Design review: a nanobody against a peptidase C39 domain

A phenylalanine on a helix, in a site rich in lysine and arginine, was the most distinctive residue of the surface considered here. The target was a peptidase C39 domain-containing protein from the Patescibacteria group, and the binder was a 117-residue nanobody. All structures were computer models, and the effects on binding were predicted from them rather than measured.

Target sequence: MRSVSQKDNLGCGIACIAFILKRDYLEISSVLGRFKANNEGFNCKELSEILYKFGFVYSYKYLRPHLKRGIYKNGVIVFVKRSKKYPSGHYLVRWNNLWMDPWINFLQNKKISEAKSCFRRRLPGMPIYGIFPSTERLV

Starting nanobody: EVQLVESGGGLVQPGGSLTLSCAASGFTLSRFVNAWYRQAPGKKRELVAFITAIGATGYMDSVKGRFTISRDNAKNSVYLQMNSLRAEDTAVYYCAAWRPGDPDSSWGQGTLVTVSS

Residues were numbered sequentially along each chain, not by an antibody scheme. Each mutant was made from and compared with the baseline, the best design up to that point. The first baseline was the starting nanobody, which could not be placed reliably on the target.

1. Against the target, F50M+I54P+G101A made for a worse predicted binder. In CDR2 it exchanged an aromatic ring for a flexible side chain and introduced a rigid proline, while in CDR3 it added a methyl group to a glycine. Neither design had a dependable pose, so no contact or single edit could be blamed.

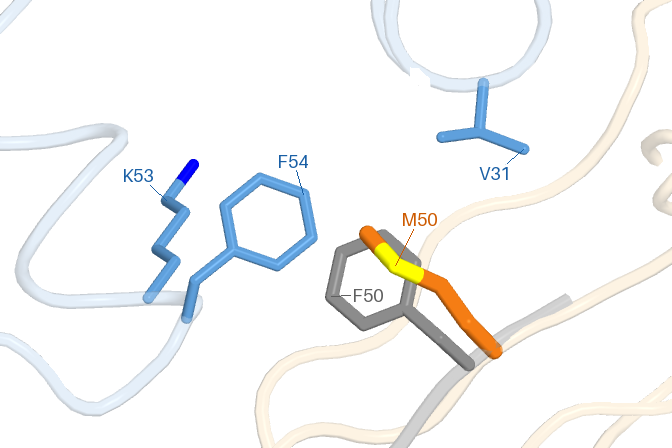
Binder edit F50M with target V31, K53 and F54, showing the old side chain in gray, the new in orange and target residues in blue. Dashes in these pictures mark polar contacts in a single prediction; the text counts only contacts that most of the models share.

2. The modelled grip of I54T+W98Y on the target loosened. Both edits put a smaller, hydroxyl-bearing side chain in place of a hydrophobic one, in CDR2 and CDR3 respectively. The binding geometry stayed uncertain and offered no explanation.

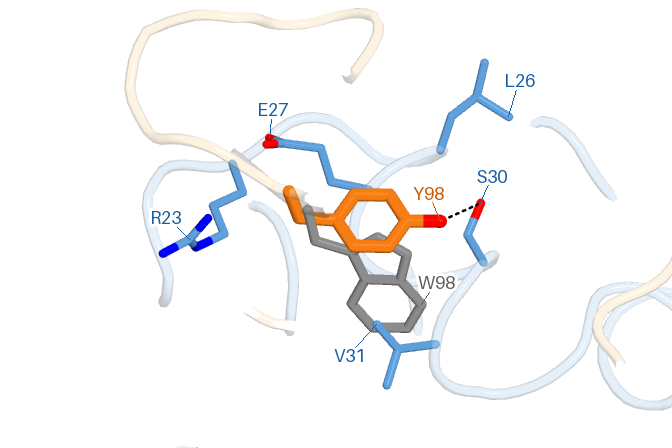
W98Y with target R23, L26, E27, S30 and V31, the old binder overlaid on the new pose.

3. I54T alone seemed to diminish predicted affinity. Threonine kept the branched shape of isoleucine but was shorter and more polar. This suggested a preference for a larger nonpolar side chain at this CDR2 position, although there were no trustworthy contacts to confirm it.

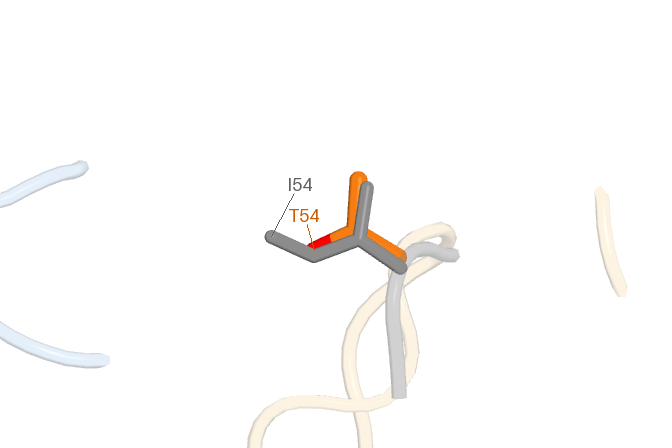
I54T, the old binder overlaid on the new pose, with no target residue near enough to draw.

4. With V33Y, computed binding deteriorated versus the baseline. A compact CDR1 valine became a bulky phenol, which may have been too large for its surroundings. Without a settled pose for either design, crowding remained a guess.

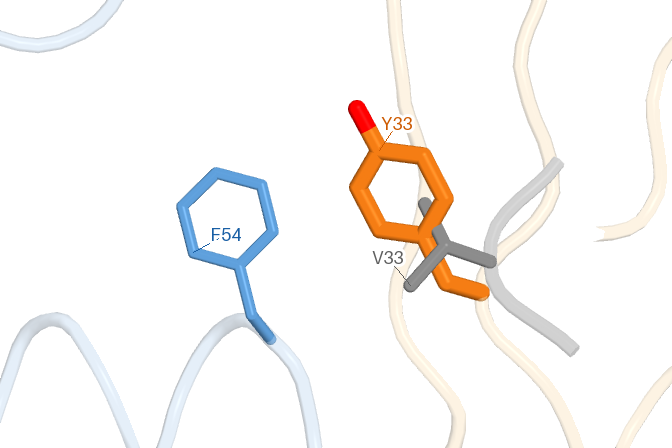
V33Y beside target F54.

5. T52P+A53I+W98Y made for a poorer binder in the prediction. Proline removed a hydroxyl and a backbone hydrogen-bond donor from CDR2, isoleucine added bulk next door, and tyrosine shrank the CDR3 aromatic. The interface was again unresolved, and these effects could not be separated.

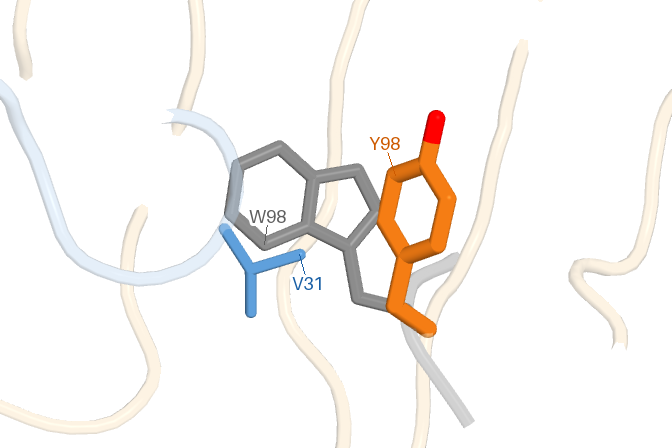
W98Y with target V31, the old binder superimposed on the new pose.

6. The predicted hold of R31L+F50Y+W98V weakened. The binder lost a positive charge in CDR1, gained a hydroxyl in CDR2 and gave up a large ring system in CDR3. No reliable placement emerged to show which change mattered.

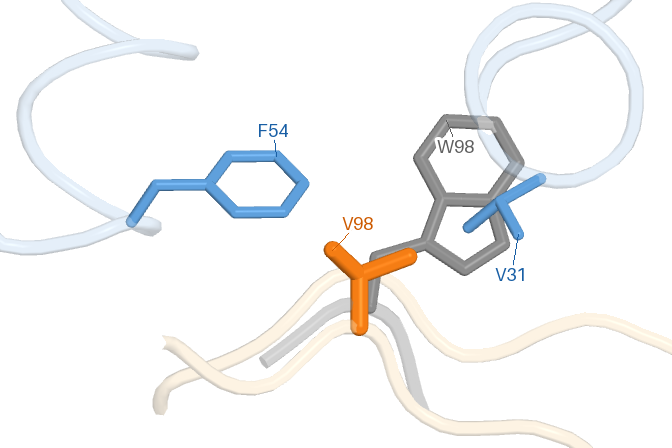
W98V with target V31 and F54, the old binder superimposed on the new pose.

7. W98Q appeared to lower computed affinity, leaving the starting nanobody as the baseline. Contacts could not be assigned, but this isolated edit suggested that a flexible polar amide was a poor substitute for an aromatic face at this CDR3 position.

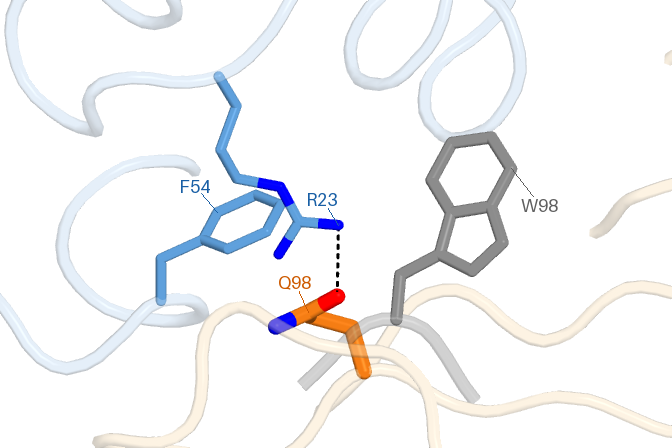
W98Q with target R23 and F54, the old binder overlaid on the new pose.

8. With W98F+P103S, predicted binding improved greatly over the baseline, and both CDR3 edits were carried forward. The nanobody now had a well-defined pose, in which F98 lay against target R23 and S103 grazed target K22 and R23. An aromatic ring suits the flat end and aliphatic stem of arginine, and removing proline may have let the loop reshape. Neither edit could be credited alone.

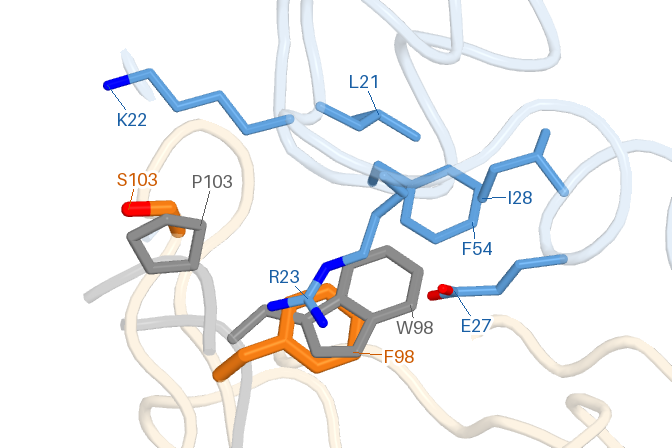
W98F+P103S with target L21, K22, R23, E27, I28 and F54.

9. Against the target, F98W+G101Q made for a far worse predicted binder. In the baseline, F98 rested on target R23, while the backbone of G101 hydrogen-bonded to target K22 and to the backbone of target L21. With both CDR3 residues enlarged, the pose became uncertain, and this mutant alone could not show which edit was responsible.

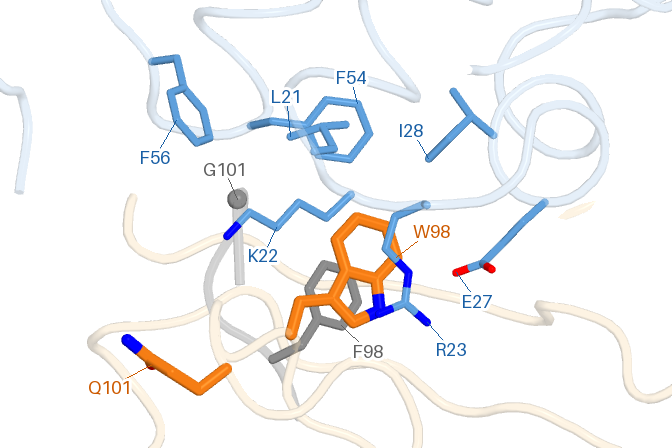
F98W+G101Q among target residues including L21, K22, R23, F54 and F56.

10. The modelled grip of F50L+T52Q loosened sharply. In CDR2, F50 had covered target V31 and F54, and T52 had sat against target K53 and F54 while hydrogen-bonding to the K53 backbone. The mutant had no dependable pose. Leucine plausibly covered less of the hydrophobic patch, and glutamine may have been too long for that hydrogen bond, but the edits were not tested apart.

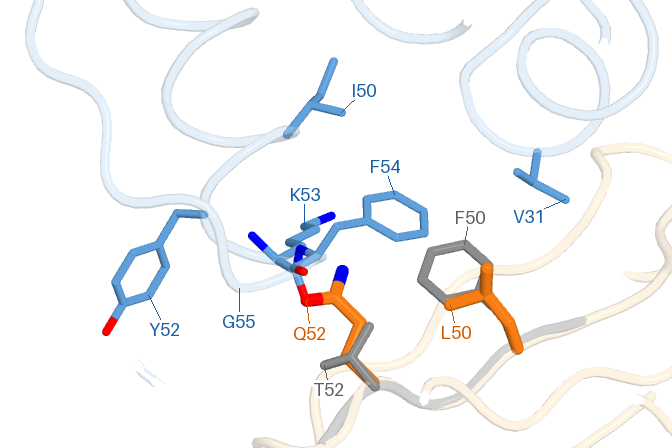
F50L+T52Q overlaid on the earlier pose, with target residues including V31, Y52, K53 and F54.

11. S103E seemed to diminish predicted affinity severely. Serine had only brushed target K22 and R23, and with glutamate the nanobody could no longer be placed with confidence. The contacts did not explain this, since an acid would ordinarily suit those basic neighbours. One possibility was that a negative charge beside the binder's own D102 disturbed CDR3.

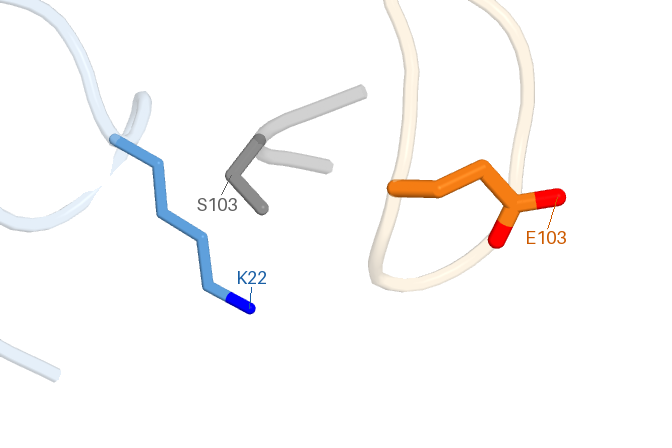
S103E overlaid on the earlier pose, beside target K22.

12. With G101Q alone, computed binding deteriorated steeply versus the baseline. The glycine's backbone hydrogen bonds to target L21 and K22 gave way to an ill-defined interface. Glycine probably allowed a close approach or a backbone turn that a side chain hindered, which would also have been enough to account for mutant 9.

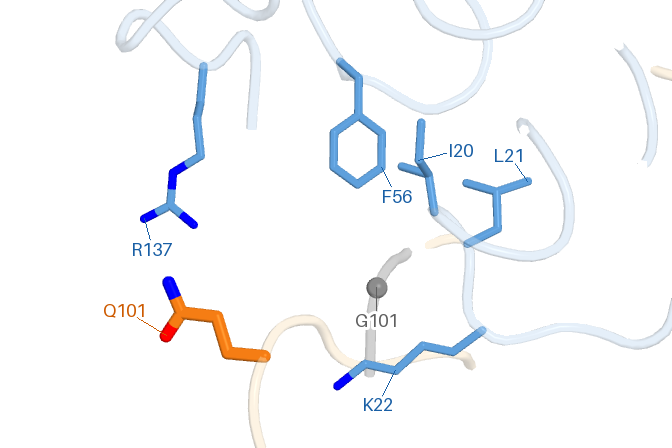
G101Q overlaid on the earlier pose, with target I20, L21, K22, F56 and R137.

13. F98W+D102S+S103E made for a far better predicted binder and became the baseline. W98 kept the phenylalanine's contact with target R23 and also reached target F54. E103 lay against target K22, which serine had only skimmed, while S102, like the aspartate before it, made glancing contact with target L21, K22 and R23. Because S103E alone had been harmful, its effect evidently depended on the accompanying edits. Removing D102 may have relieved repulsion between adjacent acids, or the larger ring may have anchored the loop.

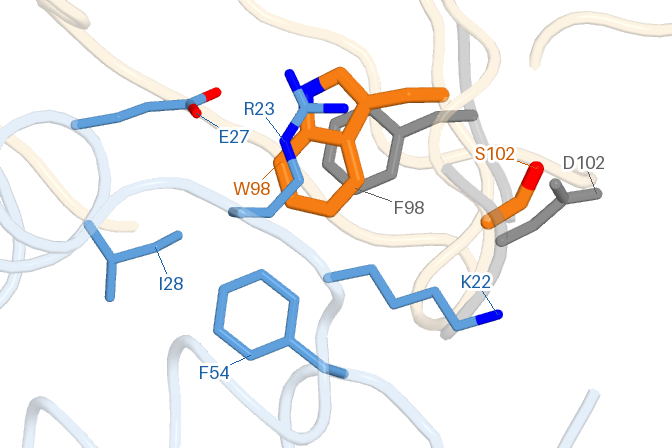
F98W and D102S with target K22, R23, E27, I28 and F54.

14. The predicted hold of Y59W+G101D+S105D slackened greatly. In CDR2, Y59 had brushed target S30 and V31, whereas W59 brushed only V31. In CDR3, D105 turned a hydrogen bond with target R23 into a salt bridge, and the P100 backbone gained a hydrogen bond to target K22. However, D101 lost the glycine's bonds to target L21 and K22 and found no stable partner. Binder V33 and P100 also came off target F54, and framework L47 lost its backbone hydrogen bond to target S30. Given mutant 12, replacing the glycine was the likeliest cause, though not a proven one.

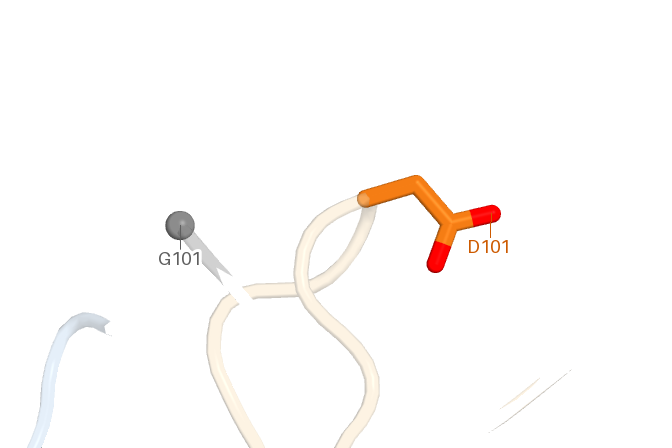
G101D, the old binder overlaid on the new pose, with no target residue near enough to draw.

15. E103R seemed to enhance predicted affinity and was carried forward. Arginine preserved the glutamate's packing against target K22 and extended it to target R2, despite bringing like charges close together. The added contact from a long side chain apparently outweighed the repulsion, suggesting that reach mattered more than charge pairing at this CDR3 position.

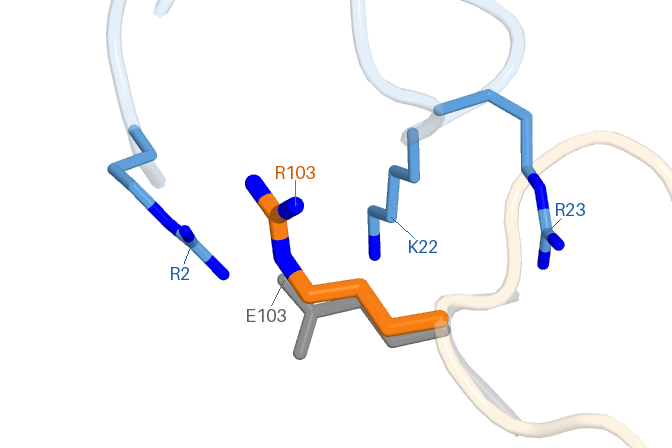
E103R with target R2, K22 and R23.

16. With I54L, modelled binding held about steady versus the baseline, and the edit was not kept. Isoleucine had nestled against target Y52, K53 and L138, whereas leucine met L138 and V139 at the end of the target chain. The similarly sized hydrophobic side chains seemed to trade one set of CDR2 contacts for another of comparable value.

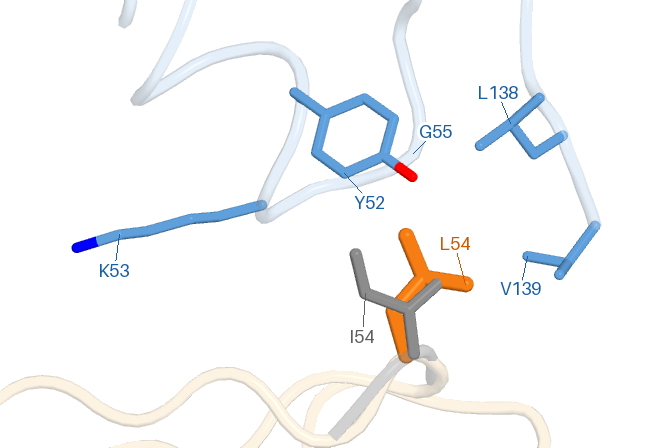
I54L with target Y52, K53, G55, L138 and V139.

The best design overall was mutant 15, which had a confidently modelled interface and was predicted to bind far better than the start. Because position 98 had returned to tryptophan, its net edits were just D102S+P103R.

Final nanobody: EVQLVESGGGLVQPGGSLTLSCAASGFTLSRFVNAWYRQAPGKKRELVAFITAIGATGYMDSVKGRFTISRDNAKNSVYLQMNSLRAEDTAVYYCAAWRPGSRDSSWGQGTLVTVSS

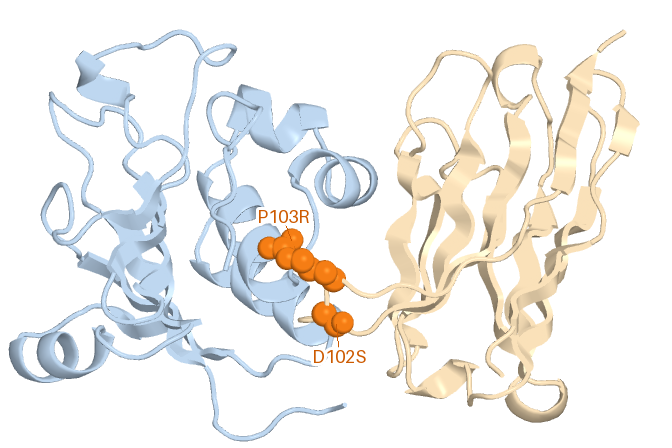
The whole final complex, with the target in pale blue, the binder in pale orange and side chains that differ from the start as orange spheres.

The predictions favored a binder that surrounded target F54 with largely nonpolar surface, supplied by V33, F50, T52, W98 and P100. Position 98 did best with an aromatic ring against target R23, and tryptophan bridged from there to F54. In CDR2, the favored arrangement paired the ring of F50 with the short hydrogen-bonding side chain of T52, and accepted isoleucine or leucine at 54. The framework also took part, with Y37 hydrogen-bonding to target E27 and L47 lying against target E27 and V31, though neither was varied.

Along the target's L21 to R23 stretch, the predictions favored glycine at binder position 101 for backbone hydrogen bonds, followed by a small neutral serine at 102 and a long arginine at 103, with S105 bonding to target R23. They argued against any side chain tried at 101, tyrosine at 33, threonine at 54, glutamine at 98, the F50L+T52Q pair and adjacent acids at 102 and 103. Although the site was basic, close packing and intact backbone hydrogen bonds were better guides to predicted affinity than added negative charge.